Substitutions in a minibinder against a helix-turn-helix domain protein from Bacilli

The target, a helix-turn-helix domain protein from Bacilli: MRNERLISLRNKKGLTQIEAAKQIGISCSMLAMMETGHRTGSYTTLKKVADFYEVSIDDLFDENFFEHQSRRTRENESA

The starting design, a 72-residue minibinder: SEEEEKRRVLKAAMRQFIAVAKNEGSQEQLRAVYEDFMSKAPSPSLRRGIINQYRVFRGVLKEQAEEAAAAQ

A model of the two together, with the target as the first chain:
Amino acid sequence: MRNERLISLRNKKGLTQIEAAKQIGISCSMLAMMETGHRTGSYTTLKKVADFYEVSIDDLFDENFFEHQSRRTRENESA
Amino acid sequence: SEEEEKRRVLKAAMRQFIAVAKNEGSQEQLRAVYEDFMSKAPSPSLRRGIINQYRVFRGVLKEQAEEAAAAQ
């Protein structure tokens, strides 16, 4: 359940999680959990992240992120 | 194209979910948005996308409530 969009945005800037989290204004632990998909963040946290990367909040979630959330794809294929 | 229309609808749904979170809306308000989009979704893949977005934003609202509780 990795958020590949978040990871890509950070890598494009050449930042470590520690560096990015500091510049965003959130904890490194929070950024790491958001990138692994363990936590989504609140609206306020998502806004801080989106503002830093100069994208909209909806741009933080790409098509692949939502595909990994679904287990029903396998159930549909088995039917 | 059919794929472009699905992406357009999913983007519209996500923006509505974001608006609920932005306005400090309730889980009930989030569910109302979810049900509205589900009633209009003709394909299983579009419906799965809306379901997945809804689950994510239930989590967003939950984290907002936890943050508010921790601030006290």

The site combines the target's aromatic Tyr43, Phe61, Phe65 and Phe66 with the acidic Asp58 and a loop running from Arg39 to Ser42. The binder's first helix lies against Tyr43, Ile57 and Asp58, while its third helix reaches from Phe66 to the loop. Nothing here is measured: every structure and every effect on binding is a prediction. Each mutant carries one substitution and is compared with the incumbent, the best design so far.

We begin with histidine in place of the binder's Glu67, a third-helix residue that hydrogen bonds to the target's Ser42. Next to the incumbent, this mutant is predicted to bind worse. Histidine only grazes Ser42, and the binder's Glu63 loses its packing on target Arg39 and its hydrogen bond to the Thr40 backbone. The glutamate probably helps hold this end of the helix against the loop.

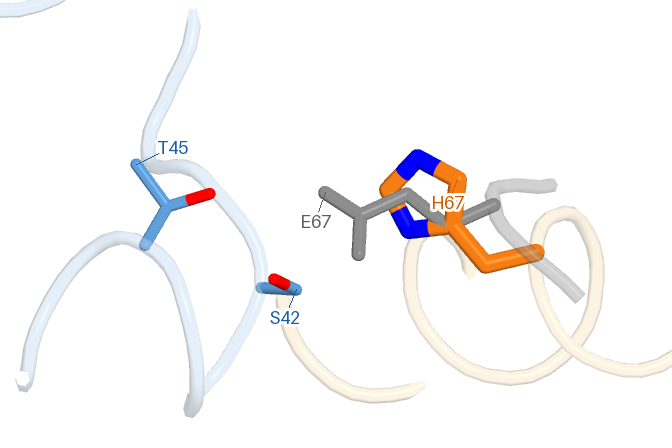
Histidine in place of Glu67 near target Ser42 and Thr45, with the old side chain gray, the new one orange and target residues blue. Each close-up shows one of several predicted models, with close polar atoms joined by dashes; the description keeps to bonds found in a majority of the models.

Now take arginine in place of Met14, which packs from the first helix against the target's Asp58, Phe61 and Phe66. The resulting binder is a comparable hit to the incumbent in the prediction. Arginine forms a salt bridge with Asp58 and retains the Phe66 contact, but leaves Phe61, while binder Arg55 comes near the like-charged target Arg74. The gains and losses may cancel.

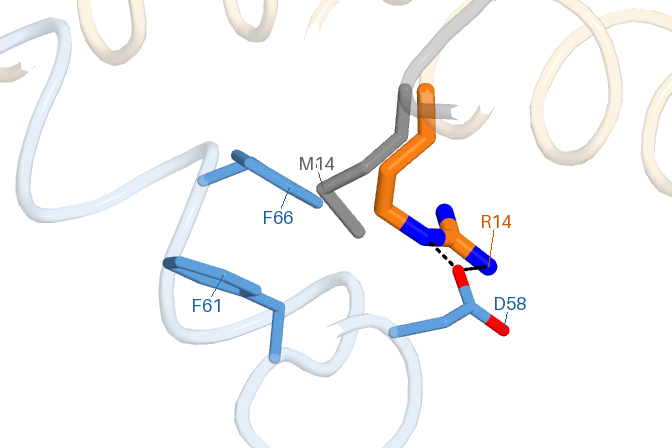
Arginine in place of Met14, with target Asp58, Phe61 and Phe66.

Near the start of the first helix, methionine goes in place of Glu3, which has no lasting contact with the target. When you make this substitution, predicted affinity holds. Methionine finds no partner either, and a hydrophobic side chain presumably has little to offer without a surface to cover.

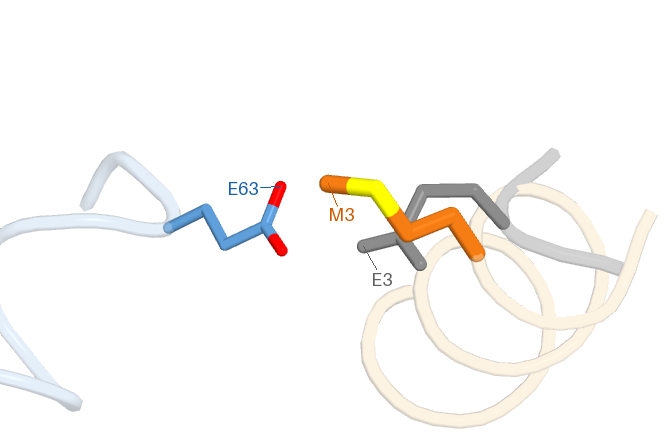
Methionine in place of Glu3, with target Glu63.

The next mutant has tyrosine in place of Lys11, a first-helix residue that just brushes the target's Asp58 and Asp59. It is expected to bind as well as the incumbent. Tyrosine packs on Asp58 and hydrogen bonds to it. A bond at an exposed edge competes with water, which may be why it brings no advantage.

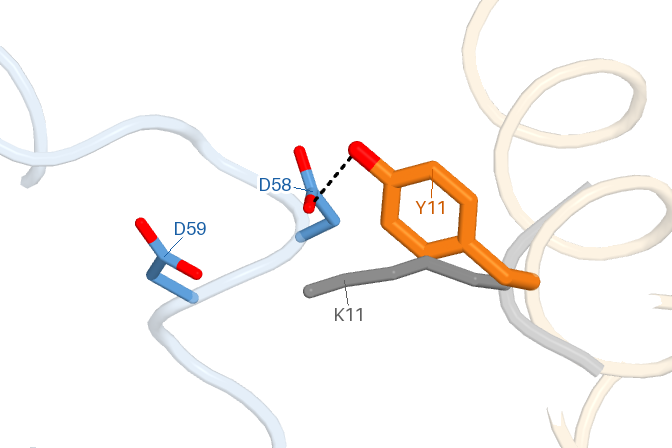
Tyrosine in place of Lys11, with target Asp58 and Asp59.

Further along that helix comes glutamine in place of Ala21, which rests on the target's Tyr43. This binder is modelled as a hit on a par with the incumbent. Glutamine still packs on Tyr43, but the third helix changes its contacts. Binder Val60 reaches Tyr43 and Gln64 bonds to the target's Thr44 backbone, while binder Glu63 gains packing on Ser42 and loses its bonds to the Thr40 and Gly41 backbone. It looks like an even exchange.

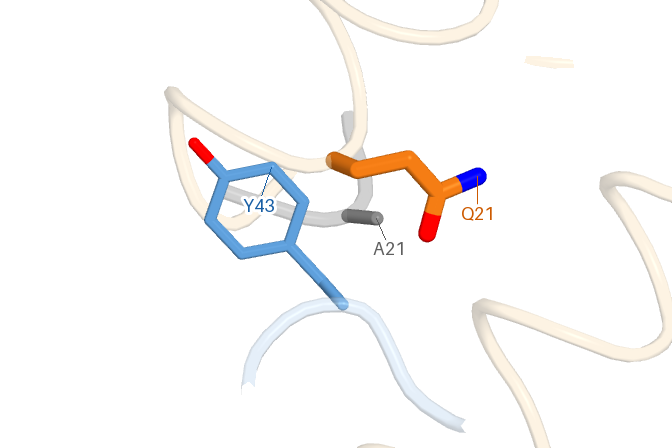
Glutamine in place of Ala21, with target Tyr43.

Glutamate in place of Arg7 reverses a charge on the first helix, where the arginine only skims the target's Glu63. With this substitution in the binder, computed affinity stays level. The glutamate makes no steady contact, suggesting that the original pairing of opposite charges is too loose to matter much.

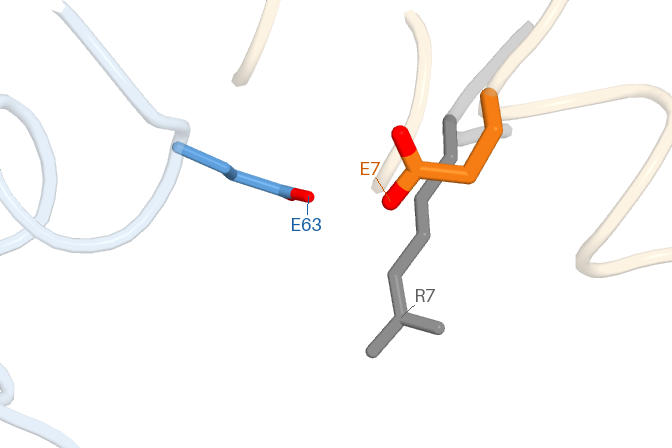
Glutamate in place of Arg7, with target Glu63.

On the third helix, consider tryptophan in place of Gln53, which packs on the target's Phe66. Against the incumbent, the mutant is predicted to bind less well. Tryptophan packs on both Phe61 and Phe66, and binder Glu66 gains a salt bridge to target Arg39, but binder Glu63 loses its bond to the Gly41 backbone. The bulky ring may shift how the helix sits, though the contacts alone do not settle the cause.

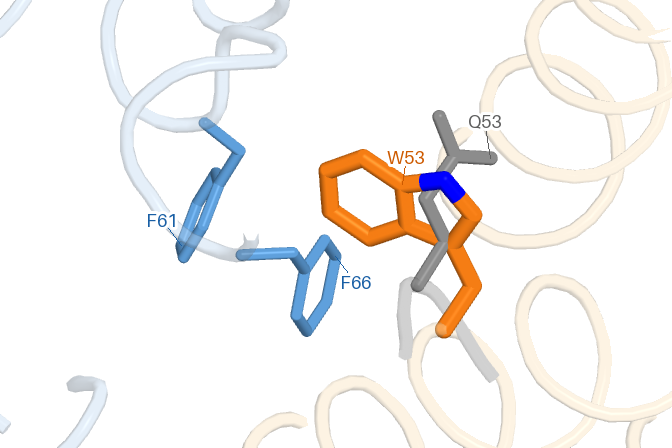
Tryptophan in place of Gln53, with target Phe61 and Phe66.

One residue earlier, glutamate goes in place of Asn52, which packs on the target's Phe66 and hydrogen bonds to its backbone. The prediction makes this binder a similar hit to the incumbent. Glutamate leaves Phe66, packs on target Gln69 and Ser70, and hydrogen bonds to Thr73, while binder Glu63 picks up packing on Ser42. One set of contacts apparently substitutes for the other.

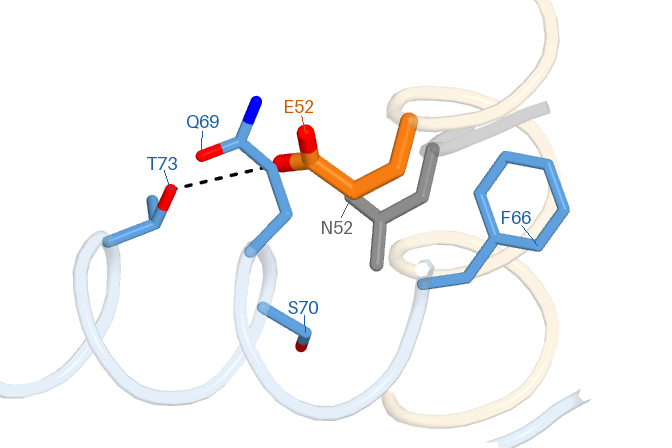
Glutamate in place of Asn52, with target Phe66, Gln69, Ser70 and Thr73.

Next is arginine in place of Gln53, the binder residue lying against the target's Phe66. When you put it in, predicted affinity rises, and this mutant becomes the incumbent. Arginine keeps the Phe66 packing and adds a salt bridge to the target's Glu63, although binder Met14 loses touch with Phe61. Unlike rigid tryptophan, a long, flexible, positive side chain can lie along the ring and reach the nearby acid, which plausibly explains the difference.

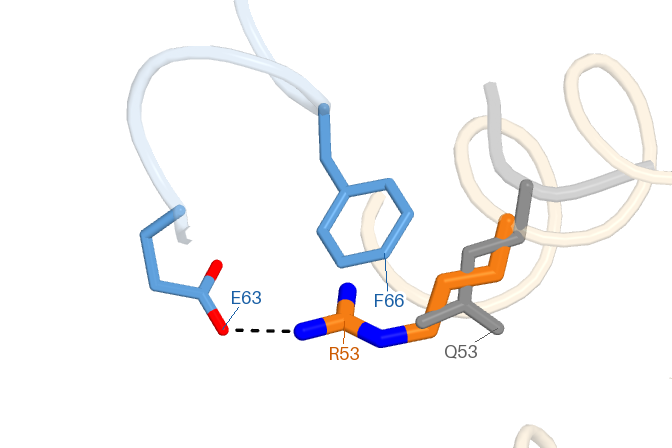
Arginine in place of Gln53, with target Glu63 and Phe66.

With Arg53 carried forward, we try arginine in place of Glu66, a third-helix residue that lightly touches the target's Arg39. Next to the incumbent, this mutant is predicted to bind equally well. The new arginine sits near Arg39, and binder Met14 regains target Phe61. Like charges repel, but these flexible side chains may be exposed enough for water to screen them.

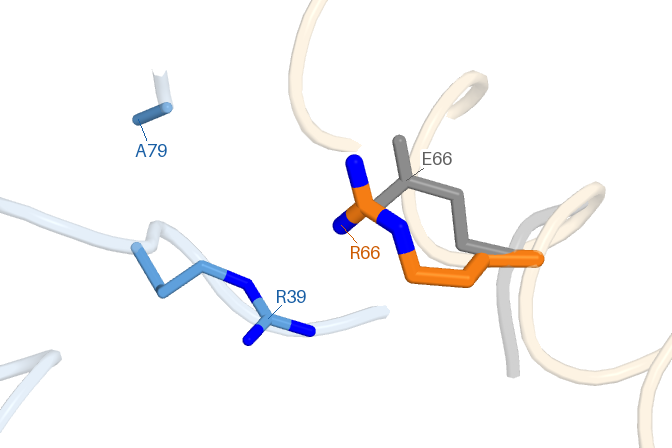
Arginine in place of Glu66, with target Arg39 and Ala79.

Serine in place of Met14 shortens a side chain that, in the incumbent, packs on the target's Asp58 and Phe66. The serine binder is a comparable hit by computation. Serine hardly reaches Phe66, while binder Arg15 forms a salt bridge with Asp58 that the incumbent lacks. That may compensate, but since arginine is also tolerated at position 14, the methionine's packing seems dispensable.

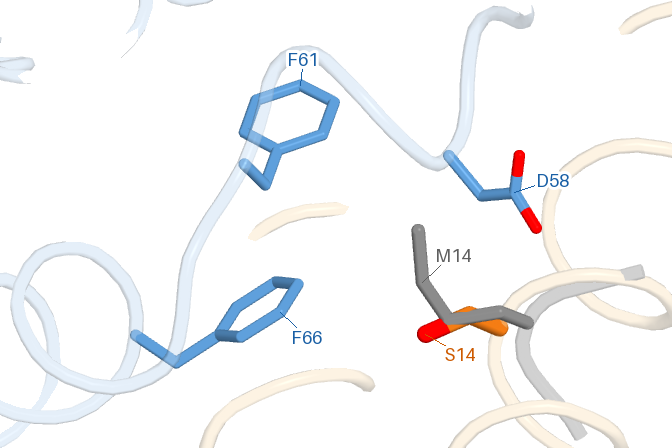
Serine in place of Met14, with target Asp58, Phe61 and Phe66.

Midway along the third helix comes phenylalanine in place of Val56, which in the incumbent packs on the target's Phe61, Phe65, Phe66 and Gln69. When you introduce it, modelled affinity goes up, and this mutant, with Arg53 and Phe56, becomes the incumbent. The ring keeps the target's phenylalanines as neighbours and touches Thr40 instead of Gln69. Binder Val60 also gains packing on Thr40, and Met14 on Phe61. The larger side chain probably fills this aromatic hollow more fully, enough to outweigh the loss of the salt bridge between Arg53 and target Glu63.

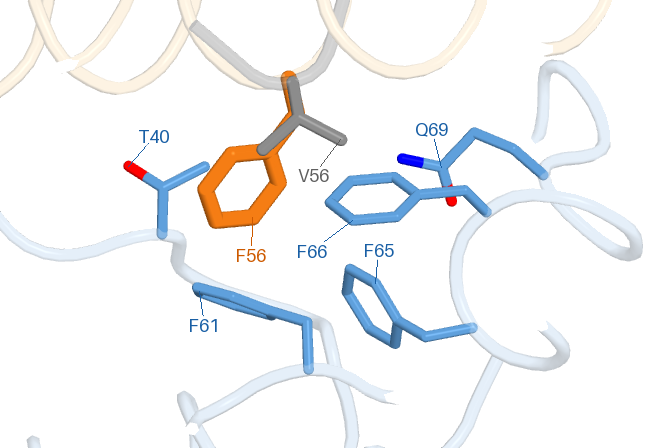
Phenylalanine in place of Val56, with target Thr40, Phe61, Phe65, Phe66 and Gln69.

Next door, glutamine goes in place of Arg55, which makes no steady contact with the target. Beside the incumbent, the mutant is expected to bind just as well. Glutamine makes none either, so the positive charge here appears to contribute little.

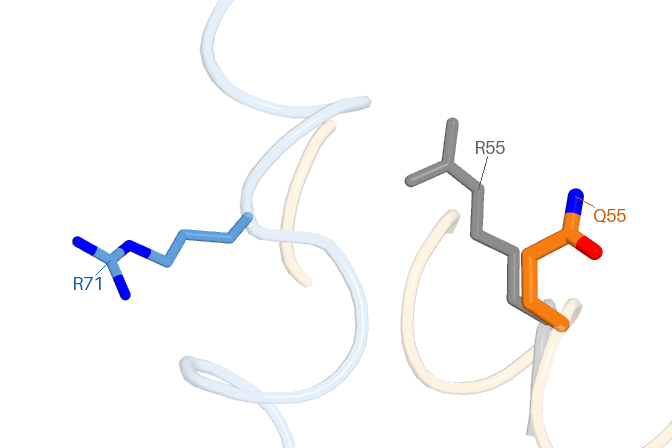
Glutamine in place of Arg55, with target Arg71.

Back on the first helix, we have asparagine in place of Lys11, which only grazes the target's Asp58. This binder is predicted to be a hit much like the incumbent. Asparagine has no lasting contact, and binder Arg53 recovers its salt bridge to target Glu63. Together with the tyrosine result, this suggests that position 11 is peripheral, and the bridge's return brings no evident gain.

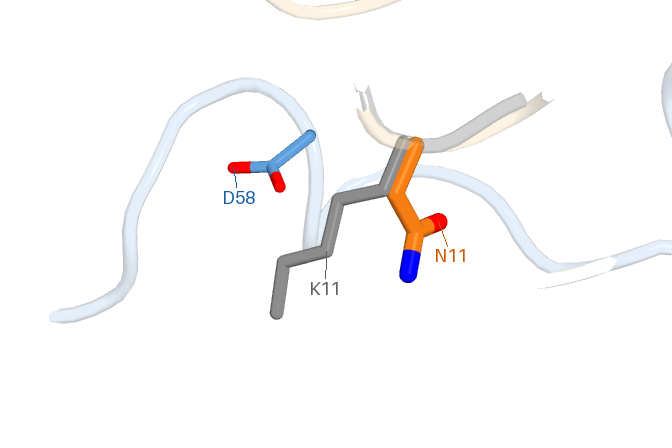
Asparagine in place of Lys11, with target Asp58.

Another mutant has serine in place of Arg55, the third-helix residue with no steady partner on the target. When you put serine there, computed affinity is about the same. Like glutamine, it stays clear of the target, so side-chain length seems to matter as little as charge.

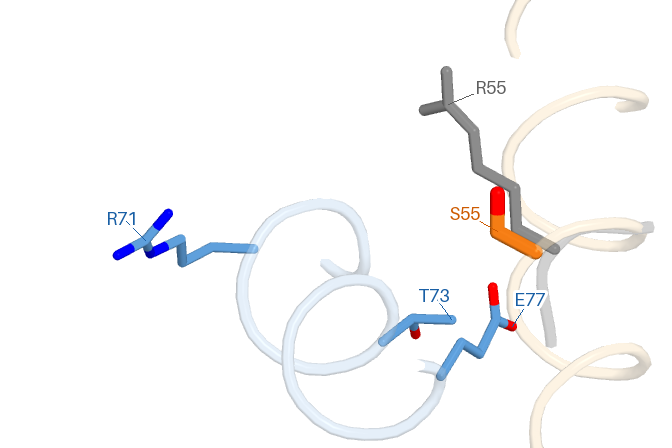
Serine in place of Arg55, with target Arg71, Thr73 and Glu77.

A turn further on, glutamine goes in place of Gly59, which barely meets the target's Thr40. Relative to the incumbent, this mutant is predicted to bind about equally well. Glutamine packs on Thr40, but binder Val60 loses its backbone hydrogen bond to that residue, and Ala21 loses its packing on target Tyr43. The new contact seems to come at the expense of existing ones.

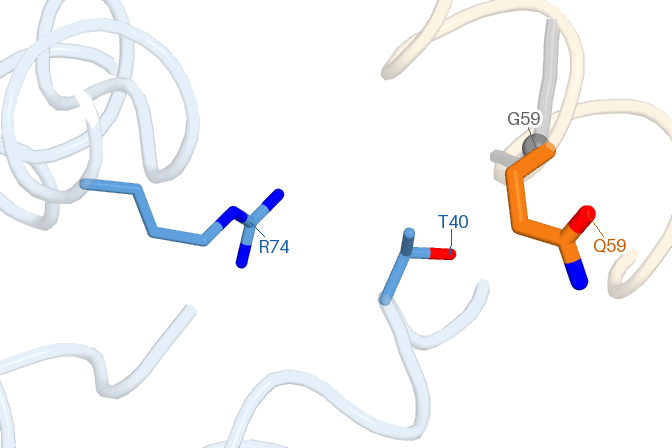
Glutamine in place of Gly59, with target Thr40 and Arg74.

The best design overall therefore has arginine in place of Gln53 and phenylalanine in place of Val56. It is predicted to bind far better than the starting design, and its interface is modelled with confidence.

Its sequence is: SEEEEKRRVLKAAMRQFIAVAKNEGSQEQLRAVYEDFMSKAPSPSLRRGIINRYRFFRGVLKEQAEEAAAAQ

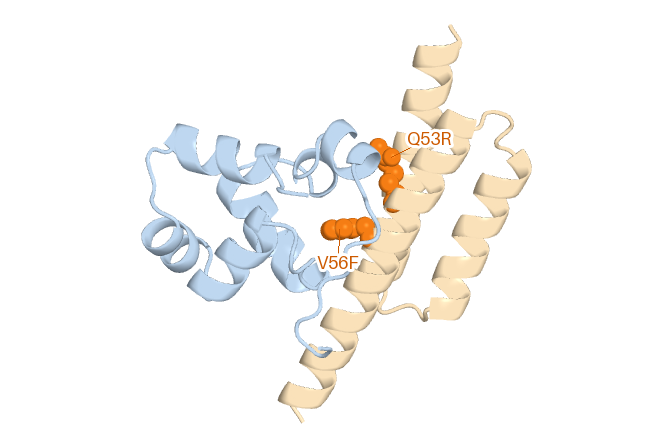
The whole final complex, with the target pale blue, the binder pale orange and the side chains that differ from the start shown as orange spheres.

For this target, the predictions favor an aromatic side chain at binder position 56, set among the target's Phe61, Phe65, Phe66 and Thr40. At position 53 they favor a long, flexible arginine that lies on Phe66 within reach of the target's Glu63, although that salt bridge comes and goes. Tryptophan at 53 is one to avoid, despite its extra aromatic contact.

At the loop, the predictions favor keeping glutamate at binder position 67, where it ends up hydrogen bonded to the target's Ser42 and Thr45, and avoiding histidine. Binder Glu63 pairs with Arg39 and bonds to the loop backbone, Gln64 bonds to the Tyr43 backbone, and Val60 packs on Thr40, Ser42 and Leu46. On the first helix, Ile18 covers the target's Tyr43, Ile57 and Asp58, with Lys22 also against Tyr43. These five binder residues are never substituted, so the case for keeping them rests on their modelled contacts alone.

Binder positions 3, 7, 11, 14, 21, 52, 55, 59 and 66 accept the substitutions tried with little predicted change, even where a new hydrogen bond or salt bridge forms. What the predictions favor is a well-filled aromatic hollow, with the third helix still held against the loop by its polar side chains.